Q: The target is a surface-adhesin E family protein from Paraburkholderia dipogonis: MIKLAITLTLVGATQLAHAAEWELYSRGSDMSVFVATDRIVRNGDYVETWQKFIYDKPQRTGKKPYNYSIDQITVYCNPAGYALRLHSITYYTKGGNSVDSISGDGPWENIVPDSIAEGVVTRVCRQ

The starting antibody Fv, numbered sequentially along each chain, is: VH: EVQLVESGGGLVQPGGSLRLSCAASGFLFFRSTIHWVRQAPGKGLEWVASIFPPFERKYYADSVKGRFTISADTSKNTAYLQMNSLRAEDTAVYYCARNYDEGSPYYGNGLEYWGQGTLVTVSS VL: DIQMTQSPSSLSASVGDRVTITCRASQSIDDNLAWYQQKPGKAPKLLIYSADTLLSGVPSRFSGSRSGTDFTLTISSLQPEDFATYYCQQYNVDTNKLTFGQGTKVEIK

Predicted starting complex, target first:
Amino acid sequence: MIKLAITLTLVGATQLAHAAEWELYSRGSDMSVFVATDRIVRNGDYVETWQKFIYDKPQRTGKKPYNYSIDQITVYCNPAGYALRLHSITYYTKGGNSVDSISGDGPWENIVPDSIAEGVVTRVCRQ
Amino acid sequence: EVQLVESGGGLVQPGGSLRLSCAASGFLFFRSTIHWVRQAPGKGLEWVASIFPPFERKYYADSVKGRFTISADTSKNTAYLQMNSLRAEDTAVYYCARNYDEGSPYYGNGLEYWGQGTLVTVSS
Amino acid sequence: DIQMTQSPSSLSASVGDRVTITCRASQSIDDNLAWYQQKPGKAPKLLIYSADTLLSGVPSRFSGSRSGTDFTLTISSLQPEDFATYYCQQYNVDTNKLTFGQGTKVEIK
């Protein structure tokens, strides 16, 4: 019997006890893009979550190789005009150690039909 | 396939203005750093400006700071270089380029993808 | 700003020769150096990034090395298609600025 220690892992705590559930929503030239579907925080039309970039090839930049990155994002889920905003990007080794990060509030990016970001709307915005 | 296509070059008088465009495809433009690099006739390569669109992080060579503005329209996958107060020494072929690794924090550590270039001539 | 001193400015060589081009940085840049080949009327072509990492598809006769602030591009056996101008390029991680060396023209002897 697995007592899902989820009730013991403090749902709603800042410490997440299990791996996020990542759903593929887009492709770049050499990476796949995923959104966390189980880390969504809703505040009106604004949805805060995370997206993950997994690179097809080993990434090497100077002496600091990295294998994936995780972005902190907000999605504006209003059908009058969907938008996406990045807040941070953190780069990780395959073993999960942080290599580097970039933070700052980016501009709102309008989500246009058939754009790469459109896939995130269907995953995190309510119908 | 990654593609970069510059446009907007031409002949302009000193003190004039010109806007260059870099149309991009085949990669996640909104998450990628784009660079402008120029080459005067018979001369070497000179970095001009870079933009990382998600945080509007913009960087300029001292020779153009205050006169040139880099920008991006992620809905059109296009970067721009607005060039004001043009001088004869700004005459060059202007290239746009992207680093070898998409979205790297060390974006200037190898520019693998280049456009064909667009010529800007500043002459009376 | 970081200055890149590239030498020589030009050289003449024969097919089969070993060719060495150097760039010296005015201060430490770690491995943040790239090498490019450019032929007349063409955009530059990336050969080597991170000082010593050969880009996929570039012939193995090209190699890069670093000793402190001195960087070297070596062509082990020069081929006819290698006659071109070569540039080094540094990236300053603190300022996010880029600087190219002045170039080295490799000509047929």
């Amino acid at each position: 019997m697995i007592k899902l220690a989820i009730t013991l892992t403090l749902v709603g705590a800042t410490q997440l006890a299990h791996a996020a559930e990542w759903e593929l929503y887009s492709r770049g030239s050499d990476m796949s893009v995923f959104v966390a579907t189980d880390r969504i925080v809703r505040n009106g039309d604004y949805v805060e979550t995370w997206q993950k970039f997994i690179y097809d090839k080993p990434q090497r930049t100077g002496k600091k190789p990295y294998n994936y990155s995780i972005d902190q994002i907000t999605v504006y889920c209003n059908p009058a005009g969907y938008a996406l905003r990045l807040h941070s990007i953190t780069y990780y080794t395959k073993g999960g150690n942080s290599v580097d990060s970039i933070s700052g509030d980016g501009p709102w990016e309008n989500i246009v039909p058939d754009s790469i970001a459109e896939g995130v709307v269907t995953r995190v915005c309510r119908q | 396939e990654v593609q970069l296509v510059e446009s907007g070059g031409g002949l302009v008088q000193p003190g004039g203005s010109l806007r260059l465009s870099c149309a991009a495809s085949g990669f996640l433009f909104f998450r990628s750093t784009i660079h402008w690099v120029r080459q005067a006739p018979g001369k070497g390569l000179e970095w001009v400006a870079s933009i990382f669109p998600p945080f509007e992080r913009k960087y300029y060579a001292d020779s153009v700071k205050g006169r040139f503005t880099i920008s991006a329209d992620t809905s059109k996958n296009t970067a721009y270089l607005q060039m004001n107060s043009l001088r004869a020494e700004d005459t060059a072929v202007y290239y746009c380029a992207r680093n070898y690794d998409e979205g790297s924090p060390y974006y200037g550590n190898g520019l693998e993808y280049w456009g064909q270039g667009t010529l800007v001539t500043v002459s009376s | 700003d970081i200055q890149m001193t590239q030498s020589p400015s030009s050289l003449s060589a024969s097919v089969g020769d070993r060719v060495t081009i150097t760039c010296r940085a005015s201060q430490s840049i770690d491995d943040n150096l790239a090498w490019y080949q450019q032929k007349p009327g063409k955009a530059p072509k990336l050969l080597i990034y991170s000082a010593d990492t050969l880009l996929s598809g570039v012939p193995s006769r090209f190699s890069g090395s670093r000793s402190g602030t001195d960087f070297t591009l070596t062509i082990s056996s020069l081929q006819p298609e290698d006659f071109a101008t070569y540039y080094c390029q540094q990236y300053n991680v603190d300022t996010n600025k880029l600087t190219f060396g002045q170039g080295t023209k490799v000509e047929i002897k």

A: All structures and binding changes here are computational predictions, not observations.

Q: The first trial is heavy F55Y/R98G/S104W. Heavy F55 rests on target L86, H87, S88, I89, I102 and G104, heavy R98 has no steady contact, and heavy S104 grazes target T61, Y66 and Y91. Does this improve complementarity?

A: No, predicted binding worsens greatly. No reliable pose emerges, so contacts cannot explain why.

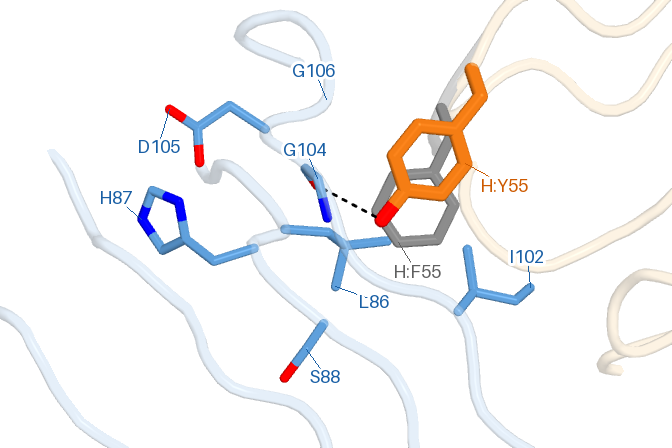
Heavy F55Y near target L86, H87 and I102, with the old side chain gray, the new one orange and the target blue. Each close-up shows one of several predicted models, with close polar atoms joined by dashes; only those that persist from model to model count as bonds in the text.

Q: Heavy R31 touches target F53 and I89, hydrogen-bonds to S69 and salt-bridges D71. Light S50 hydrogen-bonds to the target G62 backbone. Should I expect heavy R31S/S104L with light S50Q to boost binding?

A: No, expect a steep decline, again without a dependable pose. Serine cannot replace the salt bridge, which may contribute.

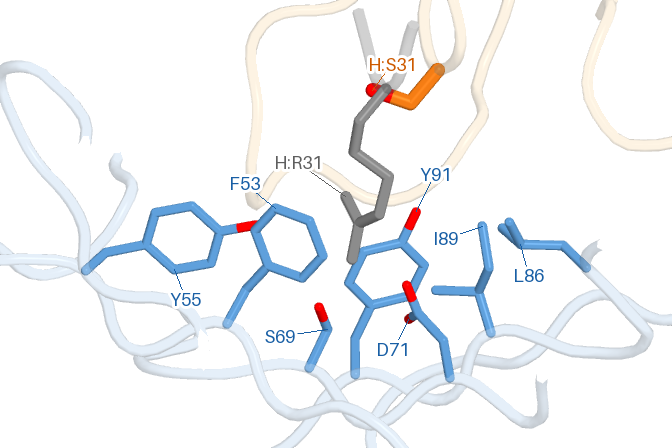
Heavy R31S near target F53, S69 and D71.

Q: Light D31 and Y49 both skim target R60, and light S50 has its backbone bond. True or false: light D31H/Y49F/S50K would favor binding.

A: False; it is predicted to disfavor binding. Light K50 hydrogen-bonds to target Q59, but the pose shifts and heavy Y100 loses its bond to the target R60 backbone. Adding positive charge near target R60 and K63 may be unhelpful.

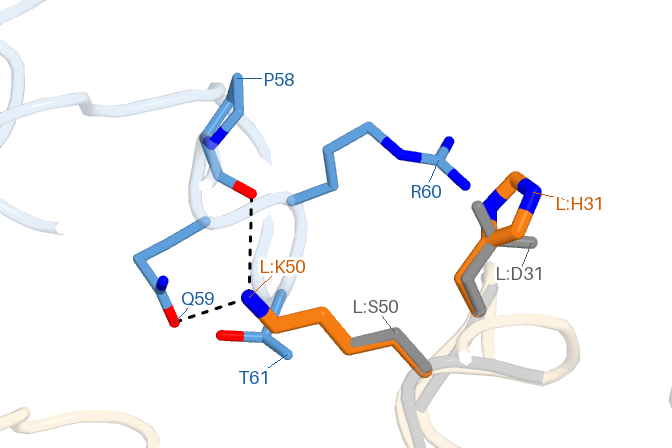
Light S50K/D31H near target Q59 and R60, with the old binder laid onto the new pose.

Q: Heavy F55 covers the target L86 and I102 patch, heavy R57 bonds to the target S103 backbone, and the heavy G103 backbone bonds to target Y91. What affinity change is expected for heavy F55L/R57H/G103H?

A: A predicted increase, making this the baseline. Heavy L55 covers much the same patch, and heavy H57 keeps the backbone bond. Heavy H103 adds a hydrogen bond to target D30 and packs against Y55, Q59 and Y66. A polar ring plausibly suits that aromatic, polar site, though no edit is tested alone.

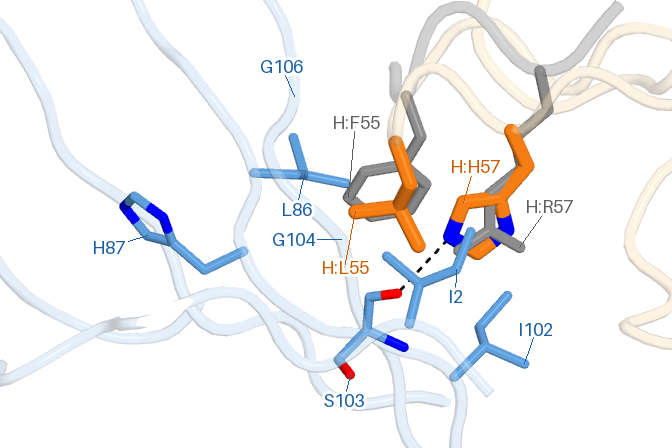
Heavy F55L/R57H near target L86, I102 and S103.

Q: Heavy Y106 now leans on target T61, heavy Y107 brushes target I102, and light S50 touches target K63. Which way does binding move with heavy Y106W/Y107I and light S50Q?

A: Downward, in the prediction. Heavy W106 still meets target T61, but the other two make little contact, and heavy P105 loses target T61 and D100. The larger ring may unsettle the loop.

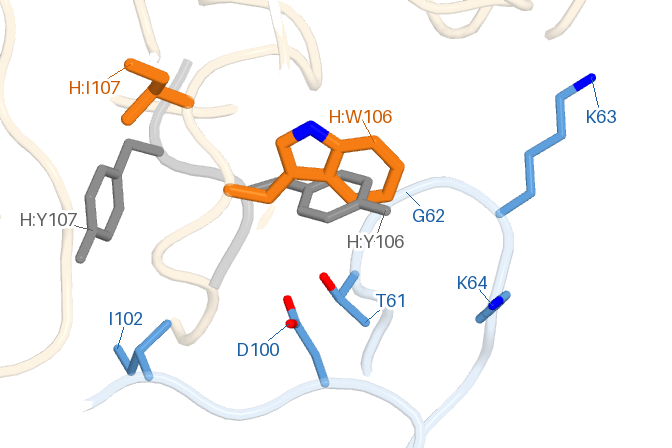
Heavy Y106W/Y107I near target T61, D100 and I102.

Q: Heavy S104 hydrogen-bonds to target T61 and, through its backbone, Y66. Heavy Y106 lies against target T61, which heavy N109 grazes. Does heavy S104G/Y106T/N109G improve complementarity?

A: Yes, modelled binding improves, and this becomes the baseline. Heavy G104 keeps the backbone bond, heavy T106 takes over hydrogen bonding to target T61, and heavy D101 gains packing on target Y66. Smaller residues may let CDR-H3 settle better.

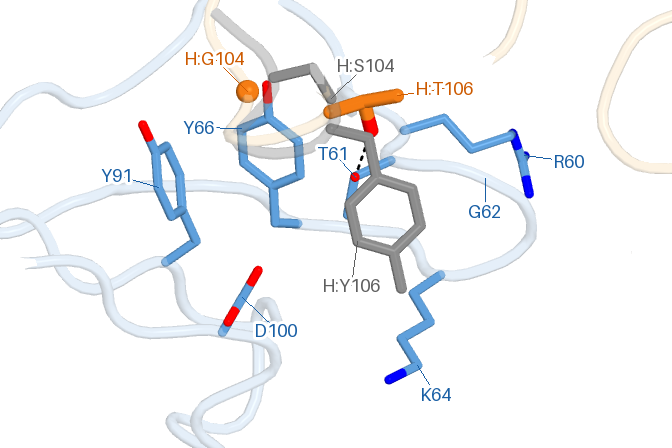
Heavy S104G/Y106T near target T61 and Y66.

Q: Heavy Y100 now bonds to the target G62 backbone, heavy Y107 skims target I102, and light D31 salt-bridges target K63. Should I expect a boost from heavy Y100G/Y107N with light D31Y?

A: No, expect a decline. Both bonds go, although light Y31 still touches target K63 and heavy E112 gains a salt bridge to target R60. Glycine may leave the loop too loose.

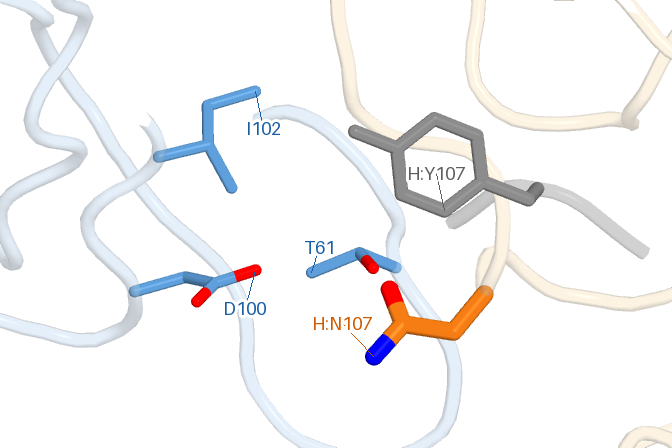
Heavy Y107N near target T61, D100 and I102.

Q: Heavy L55 sits on target L86, H87 and I102 through G104. Heavy P105 contacts target T61, Y91, D100 and I102, and heavy T106 bonds to target T61. True or false: heavy L55E/P105N/T106E would favor binding.

A: False; predicted binding falls sharply. In a different pose, heavy N105 and E106 find new hydrogen bonds, but heavy E55 nearly leaves the surface. A charge probably suits that largely hydrophobic patch poorly.

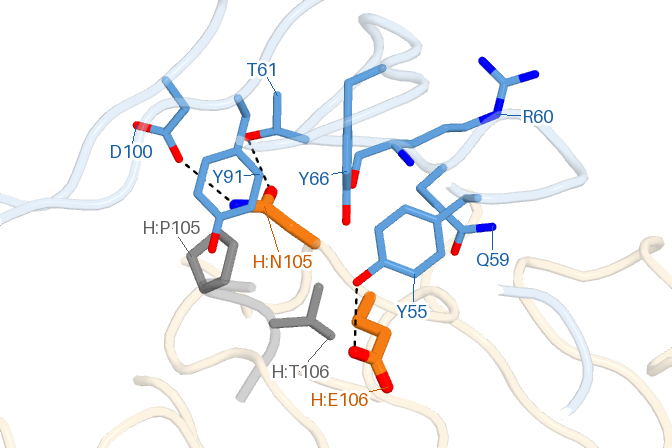
Heavy P105N/T106E near target Y55, T61 and Y66, with the old binder laid onto the new pose.

Q: Heavy R31 engages target F53, S69 and D71, heavy H57 bonds to the target S103 backbone, and light D52 salt-bridges target K63. What affinity change is expected for heavy R31Y/H57L with light D52Q?

A: A large predicted decrease. Heavy Y31 stays on target F53 and bonds to Y25 and Q51, but both salt bridges and the backbone bond vanish, probably outweighing those gains.

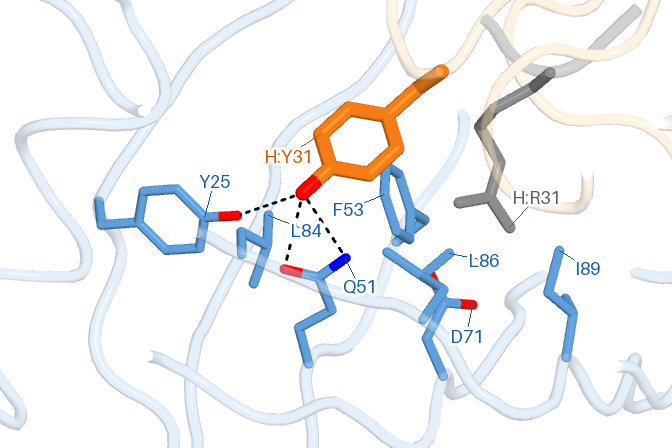
Heavy R31Y near target Y25, Q51, F53 and D71.

Q: Heavy L55 occupies its hydrophobic patch, heavy Y107 grazes target I102, and light D31 pairs with target K63. Which way does binding move with heavy L55K/Y107V and light D31R?

A: Far downward, as modelled. The pose changes, with heavy K55 leaving the patch for a salt bridge to target D100, while the other two lack steady contacts. The patch seems to suit neither charge, and target K63 may repel light R31.

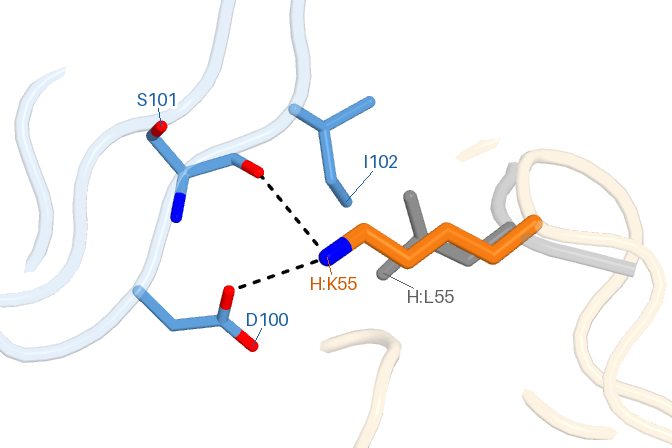
Heavy L55K near target D100, S101 and I102, with the old binder laid onto the new pose.

Q: Heavy F52 rests on target I89 and I102, heavy Y100 bonds to the target G62 backbone, and heavy Y107 is marginal. Does heavy F52Y/Y100I/Y107F improve complementarity?

A: No, computed binding worsens greatly. Heavy Y52 keeps its packing and adds a hydrogen bond to target Y91, while heavy I100 loses the backbone bond. These modest changes do not explain so large a fall.

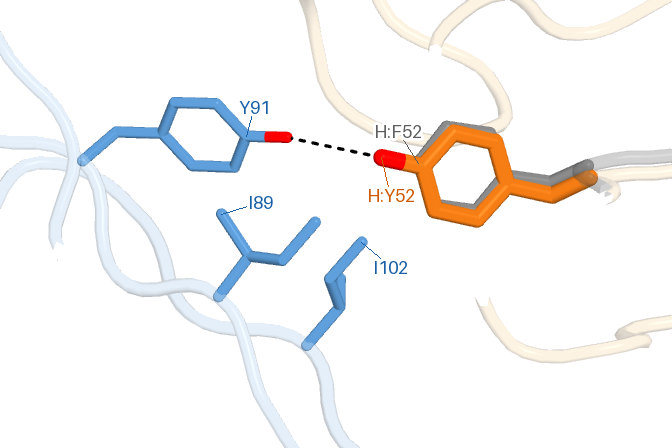
Heavy F52Y near target I89, Y91 and I102.

Q: Heavy L28 only brushes target M31, F53 and I116, while heavy Y100 and light D31 hold target G62 and K63. Should I expect a boost from heavy L28F/Y100L with light D31E?

A: No, expect essentially no change, so the baseline stays. Heavy F28 packs against all three hydrophobic residues, while the other two lose their contacts. Either the effects cancel or those bonds matter little.

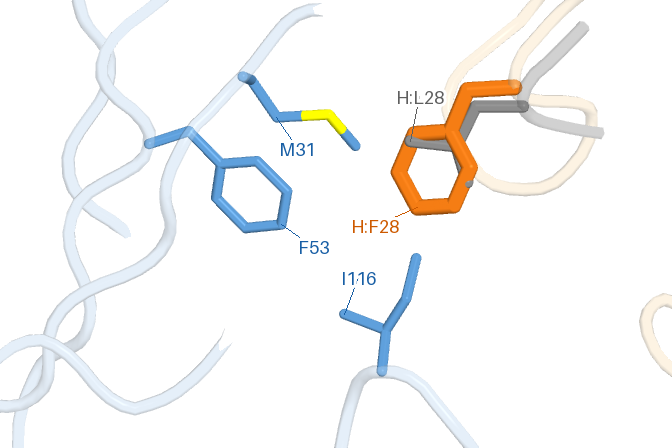
Heavy L28F near target M31, F53 and I116.

Q: Heavy R31 engages target F53, S69 and D71, heavy E56 touches target P107, and heavy D101 packs against and bonds to target Y66. True or false: heavy R31K/E56K/D101E would favor binding.

A: False; it is predicted to disfavor binding. Heavy K31 preserves arginine's contacts, but heavy K56 drifts from target P107 and heavy E101 trades target Y66 for R60 and T61. Glutamate may be too long for the original bond.

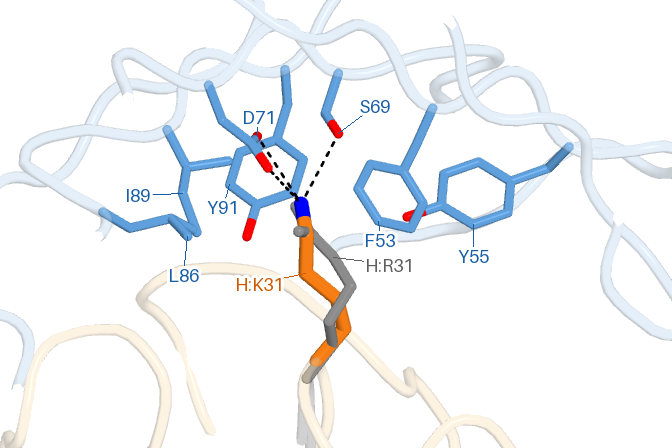
Heavy R31K near target F53, S69 and D71.

Q: Heavy F30 lies against target L86 and E109, heavy P54 skims target L86, and heavy Y107 skims target I102. What affinity change is expected for heavy F30N/P54V/Y107H?

A: A predicted increase, giving a new baseline. Heavy N30 loses contact, but heavy V54 packs against target L86, and heavy H107 both packs against and hydrogen-bonds to target T61. Heavy L55 gains a backbone bond with target D105, and heavy L28 settles onto target M31 and I116. Closer fit at several sites probably explains the gain.

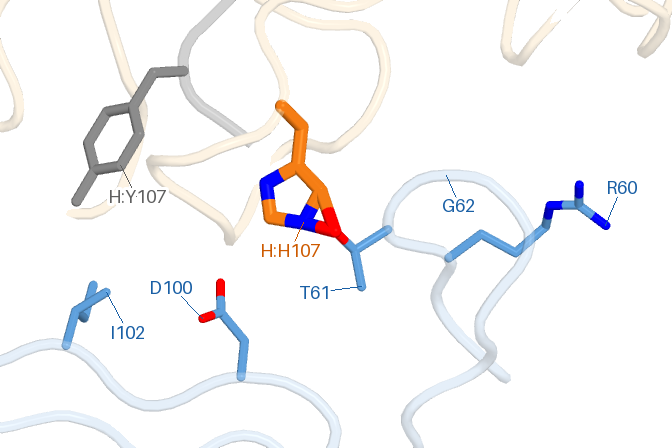
Heavy Y107H near target T61, D100 and I102.

Q: Which design is best overall?

A: That one, with a confident modelled interface and predicted binding far better than the start. It carries heavy F30N/P54V/F55L/R57H/G103H/S104G/Y106T/Y107H/N109G: VH: EVQLVESGGGLVQPGGSLRLSCAASGFLFNRSTIHWVRQAPGKGLEWVASIFPVLEHKYYADSVKGRFTISADTSKNTAYLQMNSLRAEDTAVYYCARNYDEHGPTHGGGLEYWGQGTLVTVSS VL: DIQMTQSPSSLSASVGDRVTITCRASQSIDDNLAWYQQKPGKAPKLLIYSADTLLSGVPSRFSGSRSGTDFTLTISSLQPEDFATYYCQQYNVDTNKLTFGQGTKVEIK

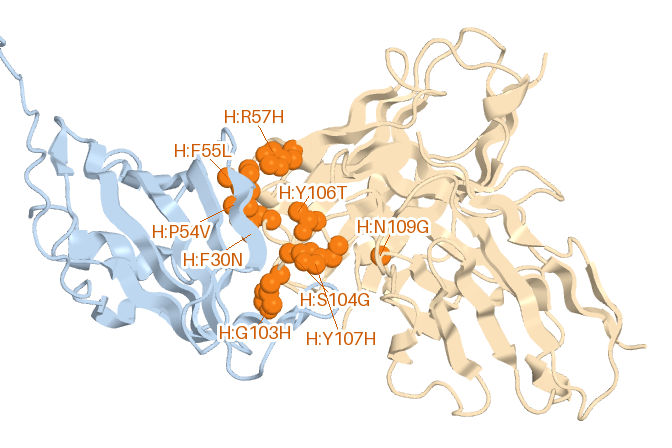
The final complex, with the target pale blue, the binder pale orange and the changed side chains as orange spheres.

Q: What does this target want from a binder?

A: Because the edits come in groups, individual preferences are inferences. The predictions favor hydrophobic residues at heavy 52, 54 and 55 over target L86, I89 and I102, and at heavy 28 against target M31 and I116. They favor a positive heavy 31 facing target D71, a hydrogen-bonding heavy 57 for the target S103 backbone, and aspartates at light 31 and 52 beside target K63.

In CDR-H3, they favor heavy D101 and H103 around target Y66, small residues at heavy 104 and 106, heavy P105 on target Y91 and I102, and heavy H107 on target T61. They argue against charge at heavy 55, bulk at heavy 104 and positive residues near target K63.